Biochemist: The target is a PqqD family protein from Bacteroides: MKIKQGFILHRIGDDYIIMQDGSSNVDFSKVISLNQTSAMLWQEIENKEFDTDSVTEALTSRYDVDNESARRDAQKFIDSLDREGIIE

The starting design is an antibody Fv, numbered sequentially along each chain: VH: QVQLQQSGPRLVRPSQTLSLTCAISGDSVTTDLITWSWIRQSPSRGLEWLGRTYYNDEWNNDYAVSVKSRITVNPDTSRNQFTLQLNSVTPEDTALYYCARGLVARMFFEIWGQGTLVTVSS VL: QSALTQPASVSGSPGQSITISCTGTSSNVGYRDRVSWYQQHPDKAPKVLLYEVSKRASGVSSRFSGSKSGNTASLTISGLQAEDQADYHCSSIASGNRMVFGGGTKLTVL

Backbone model:
């Protein structure tokens, strides 16, 4: 899996959002909020091929979490991006 | 800590232009993807979003259909503020006017000014 | 003549649960999960409670919850307390990055 081109992470204060870079006229209905952990996962995967295993490893390497919990969270993260049409 | 301070006249005559100012402290009006909106409240219509300005590569505006022919929302980067201009007002424009800061991503208003009651009357 | 329809008033007793509805159309409430709820006490600006249908803003009690089905969003307040007496407003994204509000609901705690 890969992130589609043009999707950019923006930090606004303590908030993180993903939006498709392009024209100045932003479509607010397609902007996605991320929490701090999801923003870290995005930064890990945004420029490379990834799968559920690689996202799970990103979580277990940085947090005190068991592999099964990390795998569920990794799958939820991937599923949310897929629902928004961000993954190719 | 971000704060919004409103100023402007409280009485405007019909057919004139309603002008309000919202001064920003703790943030910049130019902060990318932060929205600067005007919202009004009246007993008959409740809360009504009027319009916004925001910066993303350039200045952008969105306006409510009901007022888009009469409204302008402008940033003032030198004074770190933004303004409402509502032309050709009628008594139906009598309302409590708020400025508000929002986030593109979340489509809600996290910080509001203190409110300005504007009466449109002869 | 609000774009979104809310009941004008609701009431409940301390400890009860109440639900406030917010009905729009497929072009706003039914379009995306971009519905927010605000609490407004007398002479105060509105304060955001929920965003994206069900996400609580920072510092908001878990007694406040939200849901959406079709073109109708709902705010539920459980364990009703006297300080919950306020006006409640819903909002939604609409076409062209616009926003629309409901007419507001006055909650009375008896």
């Amino acid at each position: 899996m890969k992130i589609k081109q043009g999707f950019i992470l923006h930090r606004i204060g303590d908030d993180y959002i993903i939006m498709q870079d392009g024209s100045s006229n932003v479509d607010f209905s397609k902007v996605i909020s991320l929490n701090q952990t999801s923003a870290m996962l995005w930064q890990e995967i945004e420029n490379k091929e990834f799968d559920t295993d690689s996202v799970t490893e990103a979580l277990t390497s940085r947090y005190d979490v068991d592999n099964e919990s990390a795998r569920r969270d990794a799958q939820k993260f991937i599923d949310s991006l897929d629902r928004e049409g961000i993954i190719e | 800590q971000v704060q919004l301070q409103q100023s402007g006249p409280r009485l405007v005559r019909p057919s004139q232009t309603l002008s309000l100012t919202c001064a920003i402290s703790g943030d910049s009006v130019t902060t990318d993807l932060i929205t600067w909106s005007w919202i009004r409240q009246s007993p008959s219509r409740g809360l009504e979003w009027l319009g916004r300005t925001y910066y993303n590569d350039e200045w952008n505006n969105d306006y409510a259909v009901s007022v888009k022919s009469r409204i302008t929302v402008n940033p003032d980067t030198s004074r770190n503020q933004f303004t409402l201009q509502l032309n050709s007002v009628t008594p139906e424009d009598t309302a409590l006017y708020y400025c508000a800061r929002g986030l593109v991503a979340r489509m809600f208003f996290e910080i509001w000014g203190q409110g300005t009651l504007v009466t449109v009357s002869s | 003549q609000s774009a979104l329809t809310q009941p004008a008033s609701v009431s409940g007793s301390p400890g009860q649960s109440i639900t406030i509805s917010c009905t729009g159309t497929s072009s706003n409430v039914g379009y995306r999960d971009r519905v927010s709820w605000y609490q407004q006490h007398p002479d105060k600006a509105p304060k955001v409670l929920l965003y994206e249908v069900s996400k609580r803003a920072s510092g908001v009690s878990s007694r406040f919850s939200g849901s959406k089905s079709g073109n109708t969003a709902s705010l539920t307040i459980s364990g009703l307390q006297a300080e919950d007496q306020a006006d409640y407003h819903c909002s939604s994204i609409a076409s062209g990055n616009r926003m629309v509000f409901g007419g507001g609901t006055k909650l009375t705690v008896l």

How does it sit?

Structural biologist: Every structure and binding outcome here is computed, not measured. VH CDR-H2 lies along the target loop from Ser24 to Phe28, and both chains surround that phenylalanine. VH Leu33 rests on target strand residues His10, Ile12, Ile17 and Met19, while VH Arg106 pairs with target Asp15. VL CDR-L1 meets target Ser29 and Val31.

Biochemist: What does VH Y54Q do in the first round?

Structural biologist: Predicted binding is weaker. In CDR-H2, Tyr54 lies against target Val26 and Phe28, a greasy patch that plausibly suits a ring better than an amide. The variant cannot be placed reliably, so its contacts are unknown.

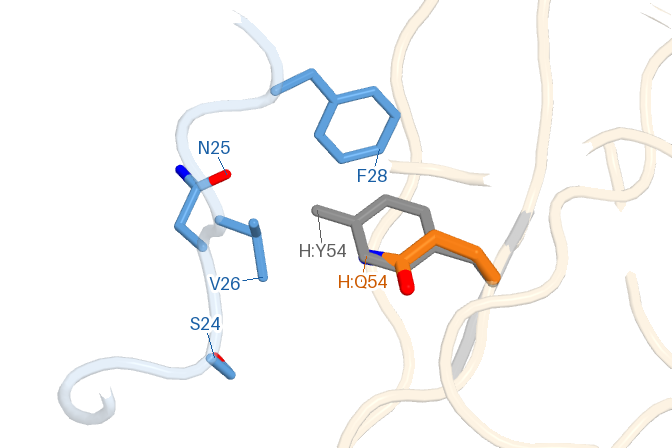
VH Y54Q laid onto the earlier pose near target Ser24, Asn25, Val26 and Phe28, with the old side chain gray, the new orange and the target blue. The close-ups each come from a single predicted structure, whose polar contacts are dashed; the text counts only contacts that most of the models share.

Biochemist: And VH D32N, in CDR-H1?

Structural biologist: It comes out ahead and becomes the running best. Asp32 only grazes target His10 and Ile12, and Asn32 only Ile12. Removing the charge may act indirectly, since VH Asn60 gains hydrogen bonds to target Ser24 and Asn25.

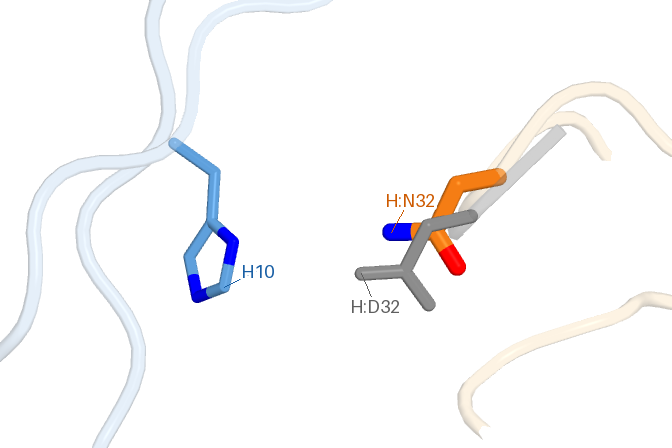
VH D32N beside target His10.

Biochemist: What about VH N60G?

Structural biologist: The predicted effect is negative. This CDR-H2 asparagine bonds to target Ser24 and the backbone of Ser24 and Asn25. Glycine has no side chain to do that, which may be why no dependable pose emerges.

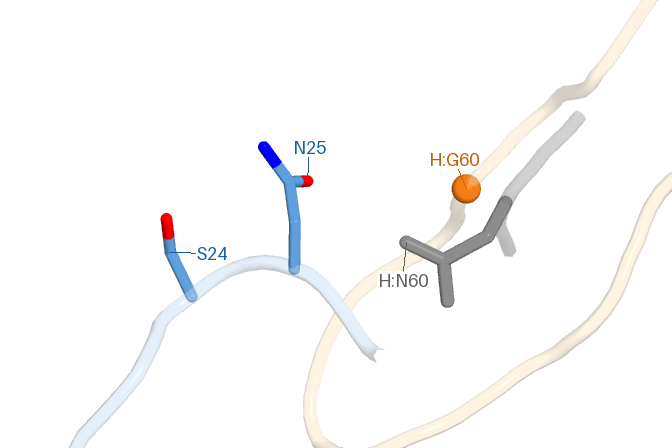
VH N60G beside target Ser24 and Asn25.

Biochemist: How does VH T35L + VL Y31L fare?

Structural biologist: The modelled interface improves, and both edits stay. In CDR-H1, Leu35 keeps threonine's contact with target Phe28 and offers more hydrophobic surface. In CDR-L1, Leu31 gives up tyrosine's hydrogen bond to target Ser29 and just brushes it. Elsewhere, VL Arg32 gains a salt bridge to target Glu84. Neither edit can be credited alone.

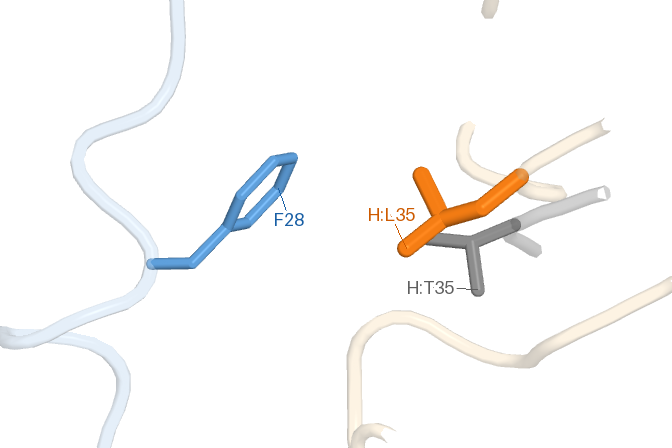
VH T35L beside target Phe28.

Biochemist: Next, VH Y54F + A105E?

Structural biologist: That pair is predicted to bind far worse. VH Phe54 still meets target Phe28 but loses the bond to the Val26 backbone. In CDR-H3, Ala105 sits against target Asp15, so glutamate brings two negative charges together. Repulsion is a likely contributor, though the effects are not separated.

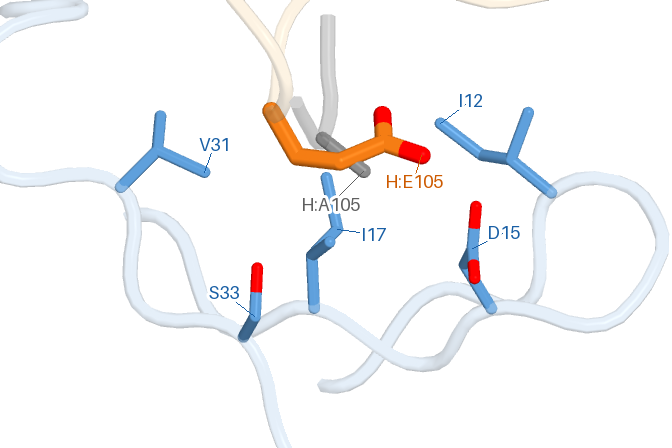
VH A105E among target Ile12, Asp15, Ile17, Val31 and Ser33.

Biochemist: What happens with VL N97W, in CDR-L3?

Structural biologist: Predicted binding is much weaker. Asn97 bonds to the backbone of target Val26 and Phe28 and nestles against Phe28. Tryptophan is probably too bulky and cannot reproduce the amide's bonding, but there is no trustworthy pose to confirm that.

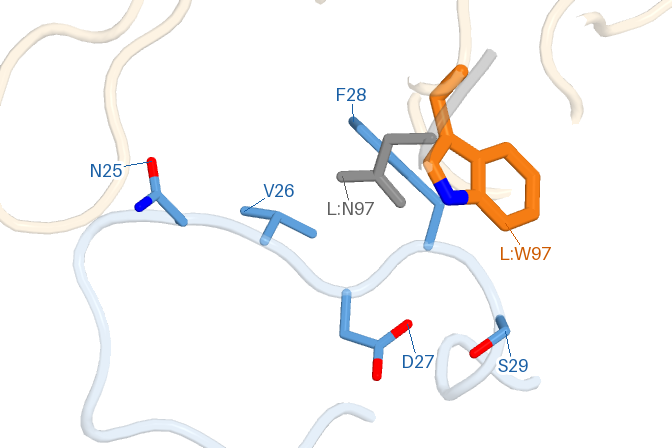
VL N97W along target Asn25 to Ser29.

Biochemist: And VH N60H?

Structural biologist: It falls behind the running best in the prediction. Of asparagine's hydrogen bonds, histidine retains only the one to the target Ser24 backbone. VH Tyr54 and Asn56 also lose backbone bonds, suggesting that the larger ring disturbs the fit of CDR-H2.

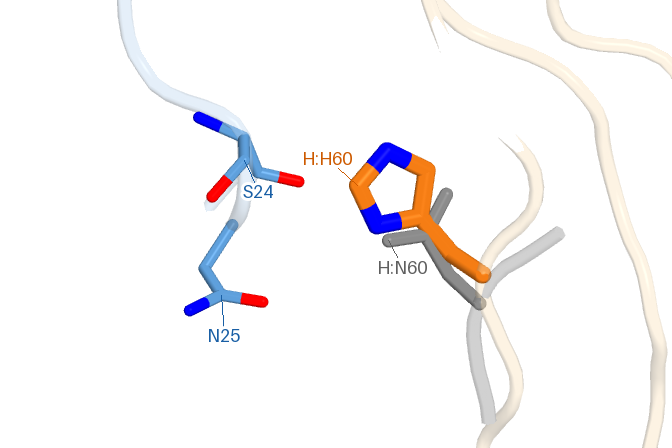
VH N60H beside target Ser24 and Asn25.

Biochemist: What does VH L103S do in CDR-H3?

Structural biologist: Predicted binding is stronger, so serine is carried forward. Leucine only skims target Asp15, and serine skims Ile12. A small polar residue may suit this marginal position, but the contacts don't explain the gain.

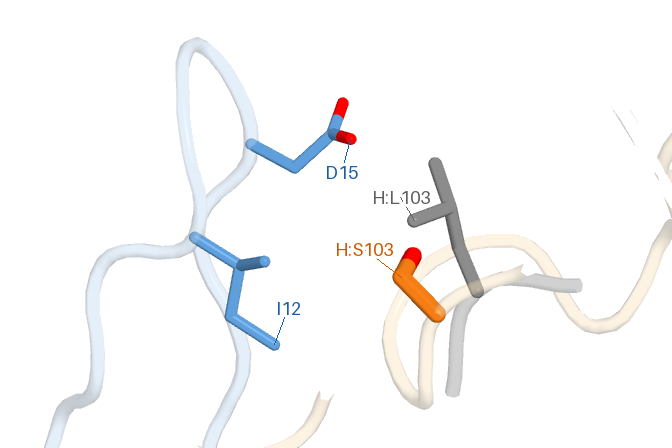
VH L103S near target Ile12 and Asp15.

Biochemist: How about VH A105N + VL R32Y?

Structural biologist: The modelled interface deteriorates sharply. VH Asn105 gains a hydrogen bond to target Asp15 but lacks alanine's backbone bond to Ser33. VL Tyr32 stays against target Ser29, without arginine's bond to that backbone or its bridge to Glu84. VH Tyr54 also loses its hold on target Val26. Either edit, or both, could be responsible.

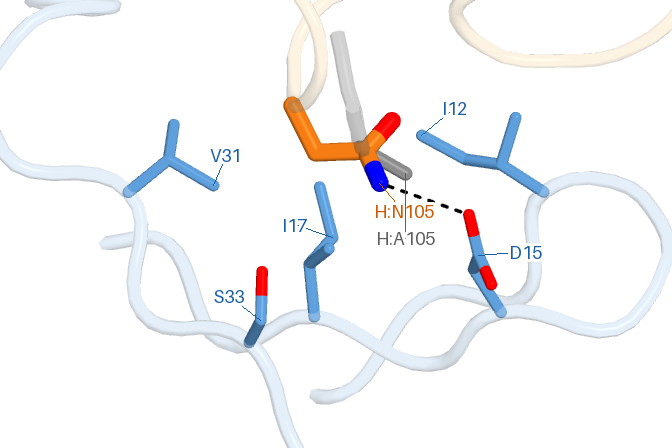
VH A105N among target Ile12, Asp15, Ile17, Val31 and Ser33.

Biochemist: And VH F108A?

Structural biologist: The predicted effect is positive, and alanine joins the running best. Neither residue makes a consistent target contact, so the interface offers no explanation. An effect on the shape of CDR-H3 is possible.

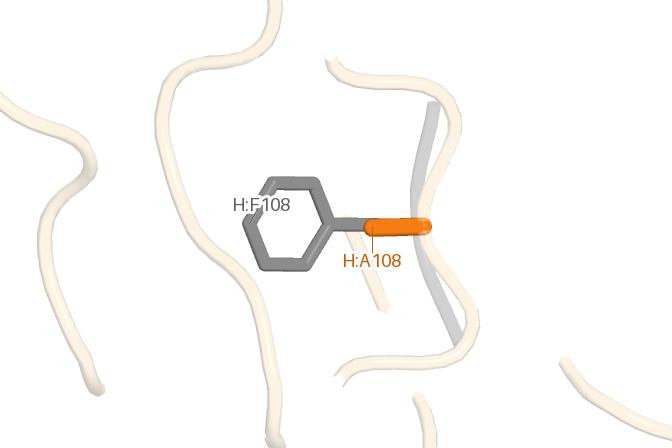
VH F108A, with no target residue close enough to draw.

Biochemist: What comes of VH S103G?

Structural biologist: It is predicted to bind worse. Serine's faint contact with target Ile12 disappears, as does the bond from VL Arg34 to target Ser33. Serine beats both leucine and glycine in the predictions, so smaller is not simply better; glycine may leave the loop too flexible.

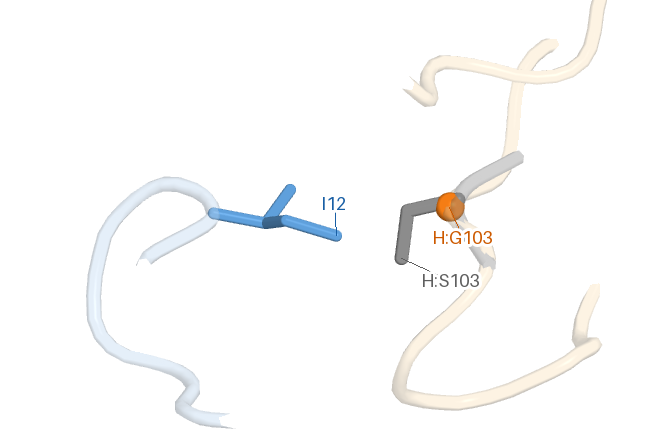
VH S103G near target Ile12.

Biochemist: What about VH Y54F + VL R34F?

Structural biologist: This round comes out behind in the prediction. VH Phe54 keeps target Phe28 but loses tyrosine's bonds to Asn25 and the Val26 backbone. In CDR-L1, Arg34 bonds to target Ser33 and the Val31 backbone, whereas Phe34 merely grazes Phe28. Both edits remove polar contacts, and their shares of the loss are unknown.

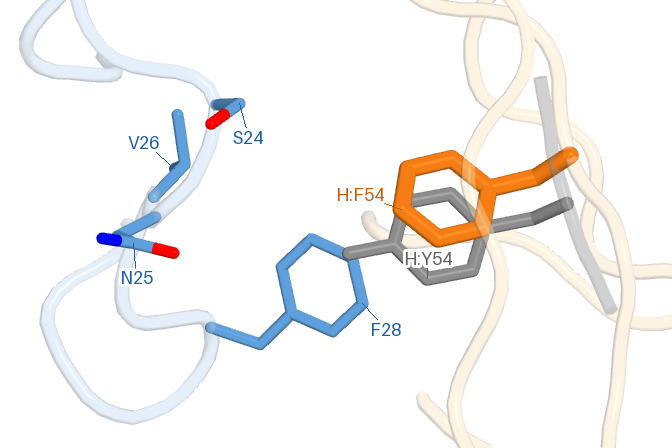
VH Y54F near target Ser24, Asn25, Val26 and Phe28.

Biochemist: And VH R106D?

Structural biologist: Predicted binding weakens. The CDR-H3 arginine forms a salt bridge with target Asp15. Aspartate puts a like charge there instead, probably turning attraction into repulsion.

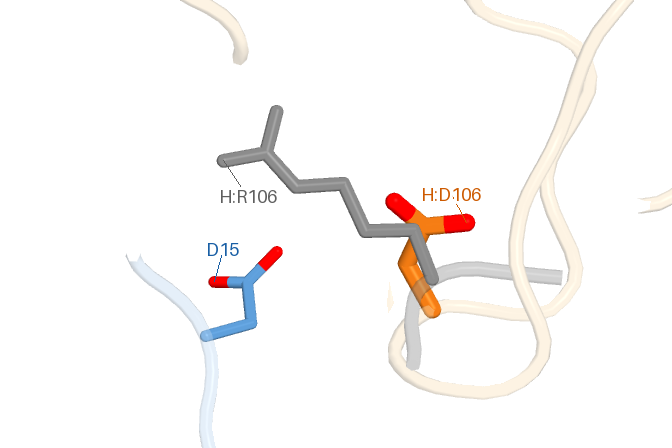
VH R106D beside target Asp15.

Biochemist: How does VL R32F compare?

Structural biologist: Predicted binding is about the same, and arginine stays. Phenylalanine still leans on target Ser29 but loses the backbone bond and the Glu84 bridge, while VH Met107 gains contact with target Val31. Those polar links thus seem dispensable or compensated. That hints at VH A105N as the trouble in the earlier pair, though tyrosine need not behave like phenylalanine.

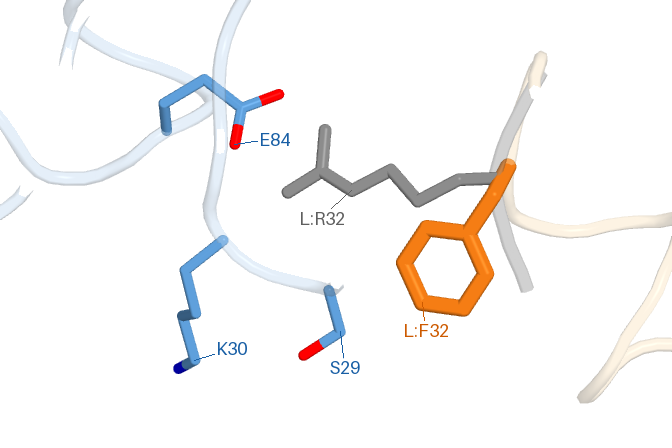
VL R32F near target Ser29, Lys30 and Glu84.

Biochemist: What does VL N97S do?

Structural biologist: The modelled interface deteriorates. Serine keeps asparagine's contacts with target Val26 and Phe28, including the backbone bonds, so the local contacts don't explain it. VH Tyr54 and Asn56 lose their backbone bonds to the same target loop, so the shorter side chain may shift how it sits.

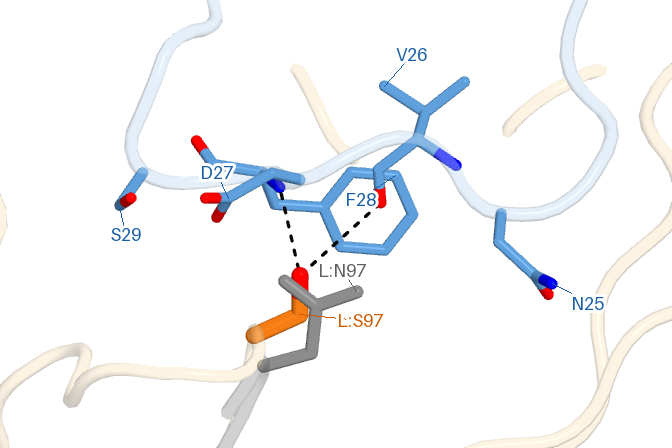
VL N97S along target Asn25 to Ser29.

Biochemist: Which design is best overall?

Structural biologist: The one carrying VH D32N + T35L + L103S + F108A and VL Y31L. It is predicted to bind far better than the start, with a confidently modelled interface. Its sequence is: VH: QVQLQQSGPRLVRPSQTLSLTCAISGDSVTTNLILWSWIRQSPSRGLEWLGRTYYNDEWNNDYAVSVKSRITVNPDTSRNQFTLQLNSVTPEDTALYYCARGSVARMAFEIWGQGTLVTVSS VL: QSALTQPASVSGSPGQSITISCTGTSSNVGLRDRVSWYQQHPDKAPKVLLYEVSKRASGVSSRFSGSKSGNTASLTISGLQAEDQADYHCSSIASGNRMVFGGGTKLTVL

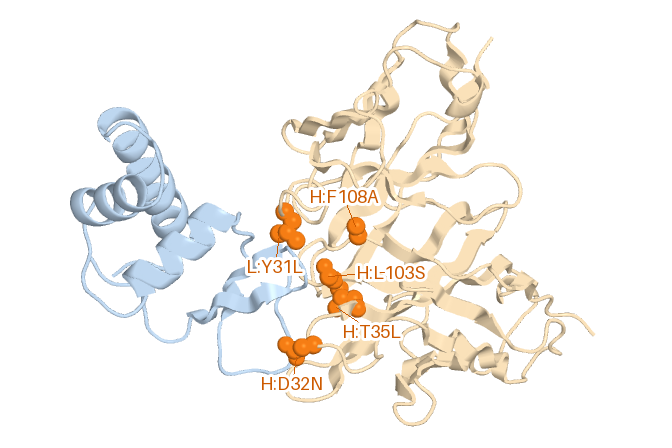
The final complex, with the target pale blue, the binder pale orange and side chains that differ from the start as orange spheres.

Biochemist: So what does this target want from a binder?

Structural biologist: The predictions favor nonpolar surface around target Phe28, supplied chiefly by VH Leu35, Tyr54, Val104 and Met107, with VH Leu33 covering the strands. The target loop from Ser24 to Ser33 also calls for well-placed hydrogen bonds, from tyrosine at VH 54, asparagines at VH 56, VH 60 and VL 97, and probably arginine at VL 34. Opposite target Asp15, they favor positive VH Arg106 beside small Ala105. At the margins they prefer VH Asn32, Ser103 and Ala108, while VL 32 tolerates phenylalanine.

They disfavor acidic residues near target Asp15, larger or smaller replacements for VH Asn60 and VL Asn97, glutamine in place of the ring at VH 54, and glycine at VH 103.